# Side-chain changes in a minibinder against a CinA domain protein

The target is a CinA C-terminal domain-containing protein from *Sphingopyxis*, possibly a single domain of it. The site comprises a β-strand and the helices and loops around it.

Target sequence: MSSDPIGARLAELAGRVADGDIRFATAESCTGGQLAAALAGHSALGSHLERGYVVYSVDAKCEMLGISRALAERSQGVGTSVTAALAEAALDKSRADVAIAITGFCGPQEDDEEVGLVHLACAVHGRGILSRTCHFGEIGRRAVLDVAVAEALTMLCEAVPNATVAD

Starting minibinder, 86 residues: GMDVLDAVEAIYKELGLEFPETPRERKKRKNEKYLFEIEAPDGKYPIPGSELKEYIVTVVDKKTGEERKFLVYEDENGNVKVEELN

Structure prediction before any mutation:
Amino acid sequence: MSSDPIGARLAELAGRVADGDIRFATAESCTGGQLAAALAGHSALGSHLERGYVVYSVDAKCEMLGISRALAERSQGVGTSVTAALAEAALDKSRADVAIAITGFCGPQEDDEEVGLVHLACAVHGRGILSRTCHFGEIGRRAVLDVAVAEALTMLCEAVPNATVAD
Amino acid sequence: GMDVLDAVEAIYKELGLEFPETPRERKKRKNEKYLFEIEAPDGKYPIPGSELKEYIVTVVDKKTGEERKFLVYEDENGNVKVEELN
């Protein structure tokens, strides 16, 4: 049981936020709320989750987070720019200090979709939207979801120092 | 090296936009027309105190989704340069 990437990342994040009041927001497409659940389920991190958005459809992205329909539809709700826009919107529409967004293709999909392609974006006020694209491959839907959540937690760990620098 | 704020500021100058001068103004006044998507070419996320020599910045029109992509880099003399990618 040494391969628990979510648990390892949660433990690291908990250490980085210890005794602080940093707050997170999430915007999740393919992971369906699993990142928010991982944060909420950890005894040291639940109080740090300010809110989560599950924006699985293009309509949800536009209606809940105000993404322009033209932007969302260019990539059918999956892509670097829509994911960056989701992170910015989640940050702006919440009381969080850091927001993270995930879109991608986590399981068997249409013939022309790359299985295991996941876009992540992380927003900290005033620092632009930092993007990461991952090509996890055909490792199974469950595995793609797990590593996407783990990578999102990695990005949150990396963002904590930026969010706690004096303002 | 340059941090993420240096890269964002360089793009504001390239586009003729007024860059907010204080951390409070930057937190309060996001750009309503454009999204500034930033990535390091090697895929690494910069940490505080870490300064990279280049960033790729994608400027996205929030209404249309149209993109302009820029390389922001530091030349051998330490000057920040901006080059639009086609």

Initially, the binder's first strand pairs with the target strand at Ile129 and Ser131. Each variant is made from, and compared with, the best design so far, called the reference. All structures and effects on binding described here are inferred by computation, not observed in experiments.

## P23T, Y45L and G65K

Binder Pro23, in the second helix, contacts target Asp167. Loop residue Tyr45 rests against target Cys122, Leu130, Glu158 and Ala159, and the Gly65 backbone, in the third strand, hydrogen-bonds to target Arg74.

The combination is predicted to be deleterious. The variant cannot be placed reliably on the target; losing the broad tyrosine ring may contribute, but no change is isolated.

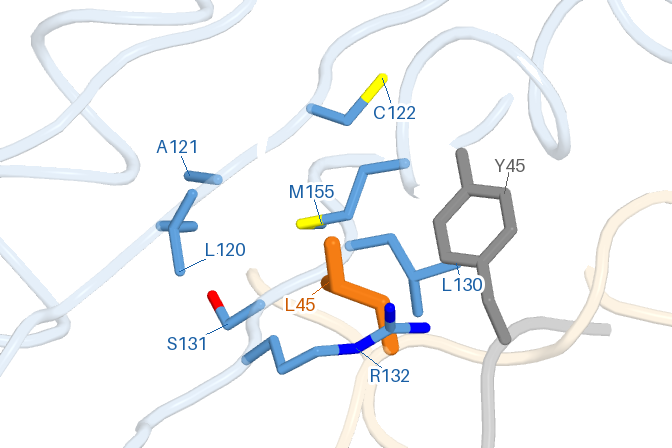
Y45L overlaid on the earlier pose near target Cys122, Leu130 and Met155, with the old side chain gray, the new one orange and target residues blue. Each close-up shows one of several predicted models, with close polar atoms joined by dashes; the text goes by what most predictions agree on, which may be fewer bonds.

## I38E, P46A and E67D

Binder Ile38, in the first strand, forms backbone hydrogen bonds with target Ile129 and Ser131. Loop residue Pro46 grazes target Asn162, and Glu67, in the third strand, hydrogen-bonds to target Ser81.

This variant scores below the reference. Its binding mode is uncertain, though a charge in the paired strand or the shorter reach of aspartate could be responsible.

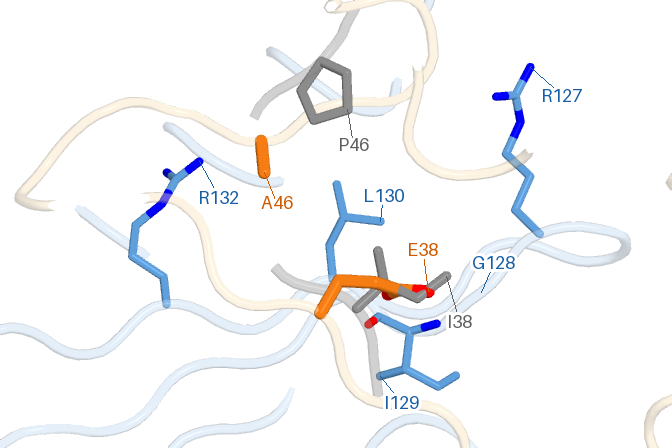
I38E and P46A, with target Ile129, Leu130 and Arg132.

## G43Y

Gly43, in a binder loop, makes marginal contact with target Arg132. With tyrosine here, the design is expected to be a weaker binder. No dependable contacts emerge; the loop may need glycine's flexibility or small size.

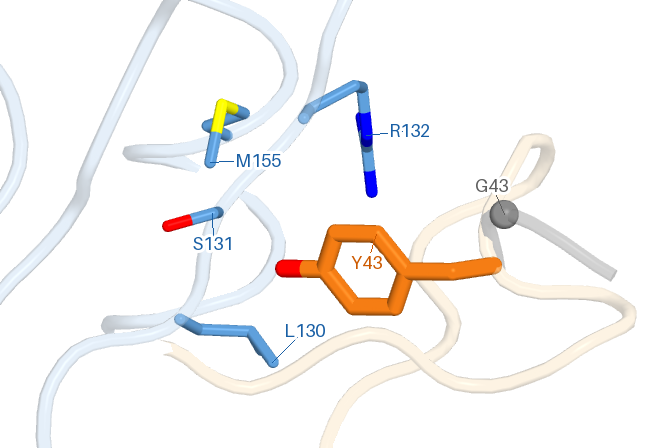
G43Y overlaid on the earlier pose, with target Arg132 and Met155.

## K27V

Lys27, in the binder's second helix, lies against target His125. Valine is predicted to be damaging. The complex is poorly defined, but a short, β-branched residue may suit this helix less well than lysine.

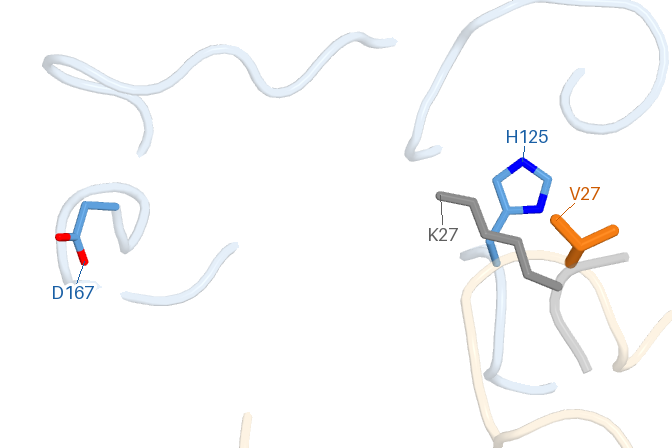
K27V, with target His125 and Asp167.

## K63R

Binder loop residue Lys63 hydrogen-bonds through its backbone to target Ser68. Arginine, which keeps the charge, scores below the reference. Its placement is unreliable, and the original backbone contact does not explain the result.

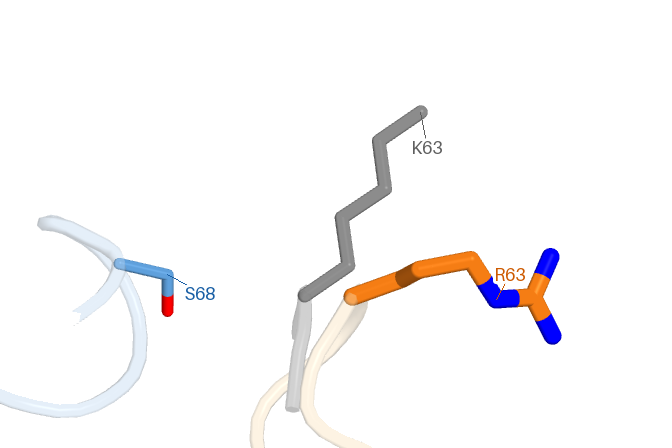
K63R overlaid on the earlier pose, with target Ser68.

## R26E

Arg26, in the binder's second helix, contacts target Gly126. Reversing its charge is predicted to be deleterious. Without a trustworthy arrangement of the chains, altered electrostatics or lost reach remain conjectures.

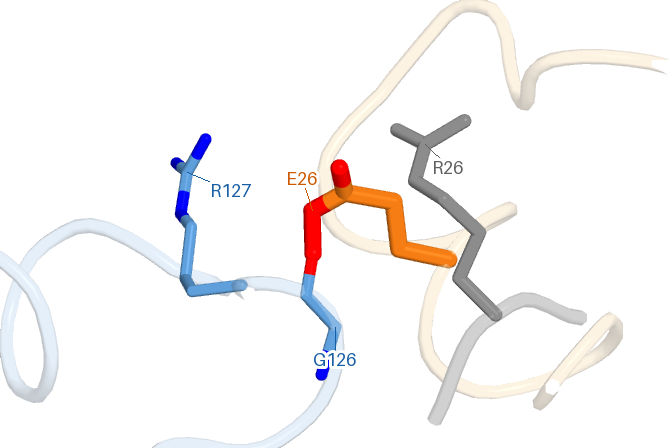
R26E, with target Gly126 and Arg127.

## K30N

Binder loop residue Lys30 sits against target Asp92. The asparagine variant is expected to bind more weakly. Its contacts cannot be assigned, but removing a positive charge beside an acidic residue is a plausible cost.

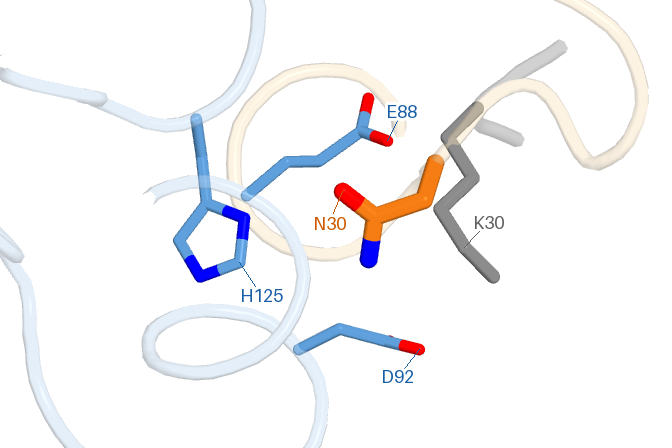
K30N, with target Glu88, Asp92 and His125.

## V4W, K44W and K63Y

Val4, in the binder's first helix, contacts target Arg127. In the binder's loops, Lys44 skims target Arg132 and the Lys63 backbone bonds to target Ser68.

Together these aromatic replacements are predicted to be damaging. The docking is uncertain, and added bulk cannot be separated from lost charge as a cause.

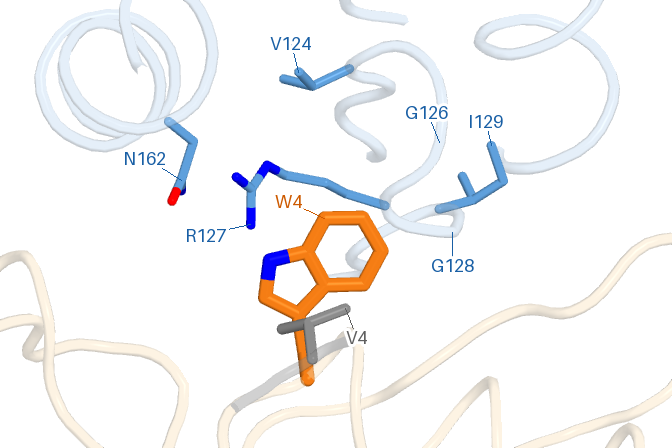
V4W overlaid on the earlier pose, with target Arg127, Gly128 and Ile129.

## I38N

Binder Ile38, whose backbone pairs with target Ile129 and Ser131, now changes alone. The variant scores below the reference, which remains the starting design. No clear binding geometry results. Asparagine is polar and favors strands less than isoleucine, as does the glutamate tried earlier, so the pairing may depend on a hydrophobic, strand-forming residue.

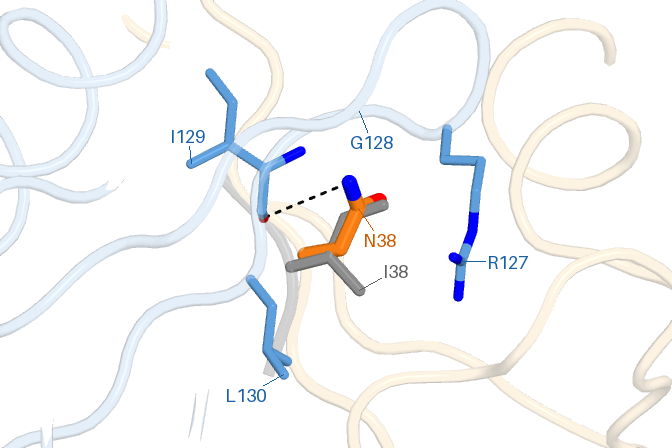
I38N, with target Gly128, Ile129 and Leu130.

## E37I

Glu37, in the binder's first strand, contacts target Thr80, Ala84 and Ser131 and hydrogen-bonds to Ser81 and Ser131. Isoleucine is predicted to be strongly beneficial, and this variant becomes the reference.

Ile37 nestles against target Thr80, Ser81 and Ala84 without those hydrogen bonds. These small, uncharged residues probably favor a nonpolar partner over a carboxylate that is costly to strip of water, and β-branching may steady the strand.

Elsewhere, binder Val4 trades target Arg127 for Leu130, and binder Tyr45 trades target Ala159 for Arg132. Binder Glu39 gains contact with target Ser131, while binder Leu35 loses target Ala84.

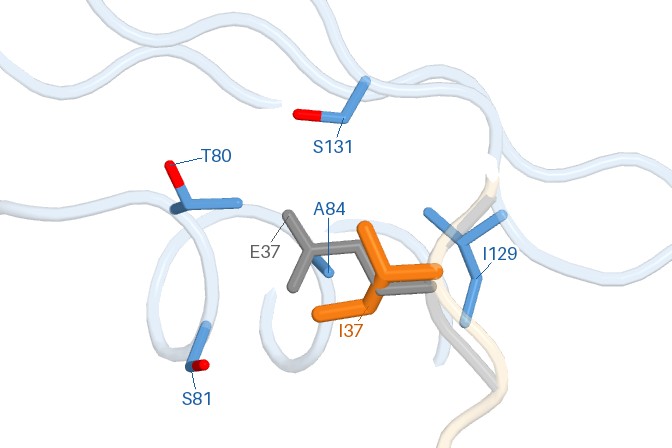
E37I, with target Thr80, Ser81, Ala84 and Ser131.

## R24M, K30E and I47V

Arg24, in the binder's second helix, has no persistent target contact. In its loops, Lys30 forms a salt bridge with target Asp92 and Ile47 contacts target Glu158.

The variant is expected to be a weaker binder. Met24 remains unengaged and Val47 retains its contact, but binder Pro48 loses a backbone hydrogen bond to target Asn162. Glu30 puts a negative charge beside target Asp92. Repulsion is the likeliest explanation and agrees with K30N, although K30E is not tested alone.

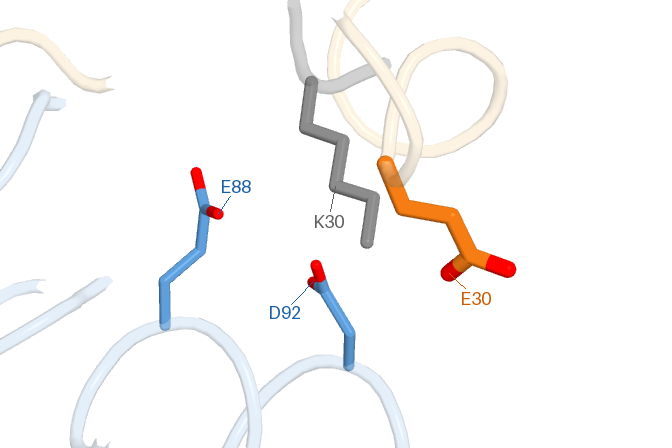
K30E, with target Glu88 and Asp92.

## V8L, G65A and K81R

Val8, in the binder's first helix, only brushes target Arg127 and Gly128. Binder Gly65 bonds through its backbone to target Arg74, and Lys81, in the fourth strand, has no lasting target contact.

The combination is predicted to be advantageous, and all three changes are carried forward. Leu8 lies against target Arg127, while Ala65 keeps the backbone bond and adds packing with target Ala70, Leu71 and Arg74. Arg81 stays unengaged. Binder Pro48 gains contact with target Glu158, but the backbone bonds from Pro48 to target Asn162 and from binder Lys63 to target Ser68 disappear. Added nonpolar surface at positions 8 and 65 may explain the gain, though their shares are unknown.

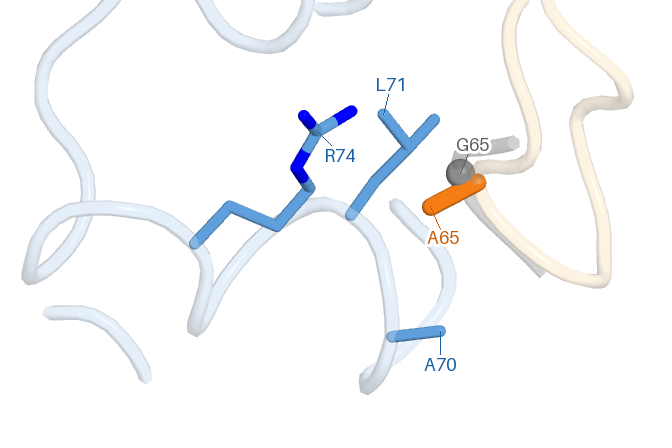
G65A, with target Ala70, Leu71 and Arg74.

## P23K, P48T and E67K

Binder Pro23 now contacts target Val165, and loop residue Pro48 rests on target Leu130, Glu158 and Asn162. Binder Glu67 forms a salt bridge with target Arg74 and a hydrogen bond with Ser81.

This variant scores far below the reference. The binder shifts: Lys23 and Lys67 find no stable partners, Thr48 merely grazes target Ser81, and Ala65 loses its contact with target Ala70 and its bond to Arg74. Charge reversal beside that arginine and the loss of rigid prolines could each contribute.

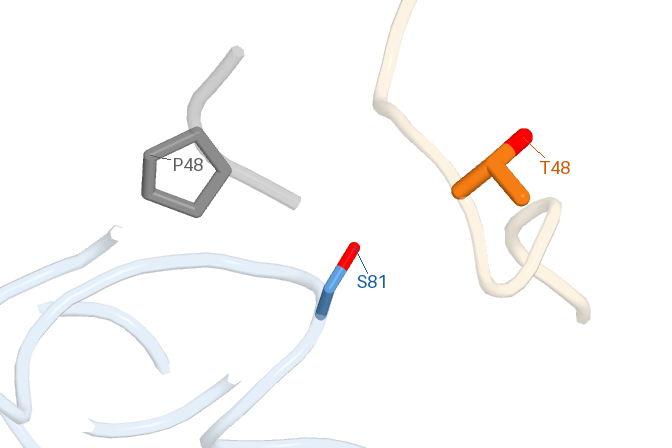
P48T, with the old binder overlaid on the new pose and target Ser81 shown.

## L35G

Leu35, in the binder's first strand, lies against target Ala85 and Glu88. Glycine is predicted to be severely damaging. It keeps only faint contact with target Glu88 and Ile129, probably leaving a gap at the interface and loosening the strand.

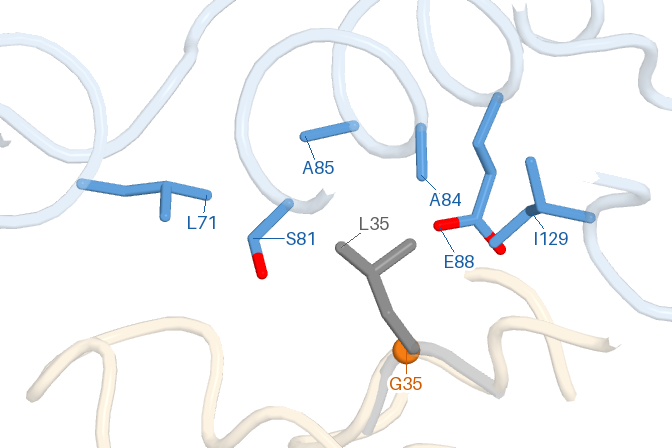
L35G, with target Ala84, Ala85, Glu88 and Ile129.

## R29F

Binder loop residue Arg29 makes no consistent target contact. Phenylalanine is predicted to be beneficial and joins the reference. Phe29 only skims target Gly126, and binder Lys27 loses its contact with target His125, so the contacts do not explain the gain.

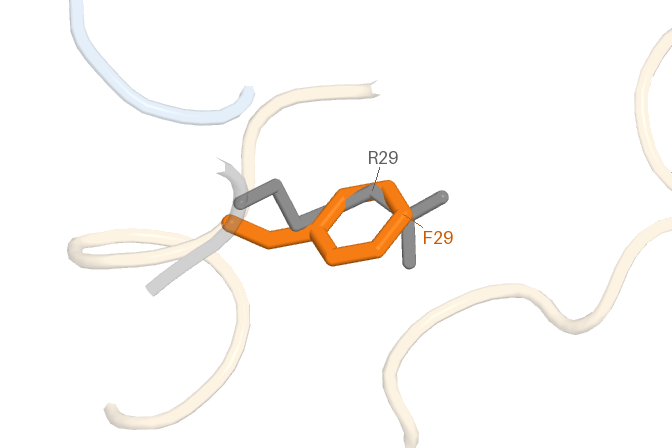
R29F, with no target residue near enough to draw.

## I37E, G49H and S50E

Binder Ile37, which contacts target Thr80, Ser81 and Ala84, returns to glutamate. Binder loop residues Gly49 and Ser50 have no regular target partners.

The variant is expected to be a much weaker binder. Glu37 hydrogen-bonds to target Ser81 and contacts Ala84, His49 brushes target Val165, and Glu50 stays unengaged. Binder Val4 and Ile38 lose contact with target Leu130, and Ile38 loses its backbone pairing with target Ser131. New interactions from binder Gly43, Tyr45 and Pro46 to target Arg132, Cys122 and Asn162, respectively, apparently do not compensate. Given the isolated E37I result, the reversion is probably the main cause.

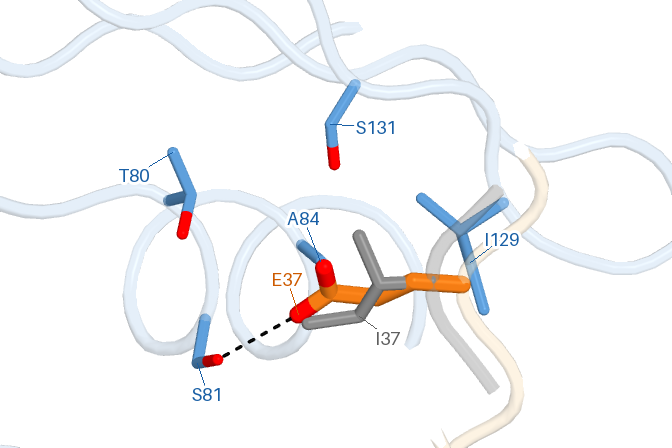
I37E, with target Thr80, Ser81, Ala84 and Ser131.

## The design with V8L, R29F, E37I, G65A and K81R

The best design carries these five changes and is predicted to bind far more strongly than the start, through a confidently modelled interface.

Final sequence: GMDVLDALEAIYKELGLEFPETPRERKKFKNEKYLFIIEAPDGKYPIPGSELKEYIVTVVDKKTAEERKFLVYEDENGNVRVEELN

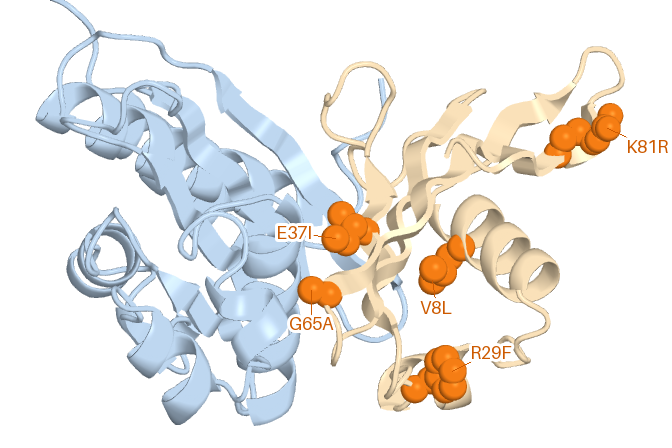
The final complex, with the target pale blue, the binder pale orange and side chains that differ from the start as orange spheres.

The predictions favor a binder strand that pairs with target Ile129 and Ser131 through the backbones of Phe36 and Ile38 and presents hydrophobic side chains at positions 35, 37 and 38. The evidence is strongest for Leu35 and Ile37, which cover the target helix between Thr80 and Glu88.

Around this core, the favored binder keeps aromatic Tyr45 and rigid Pro48 against target Leu130 and Glu158, Leu8 against target Arg127, and small Ala65 beside target Ala70 and Leu71, although these positions are tested only in combinations. Phe29 is favored for unclear reasons. Charges are complementary: binder Lys30, Lys62 and Glu67 meet target Asp92, Glu88 and Arg74, respectively.

The predictions argue against glutamate at binder position 37, polar residues at 38, glycine at 35 and loss of the positive charge at 30. Less directly, they also disfavor a positive charge at 67.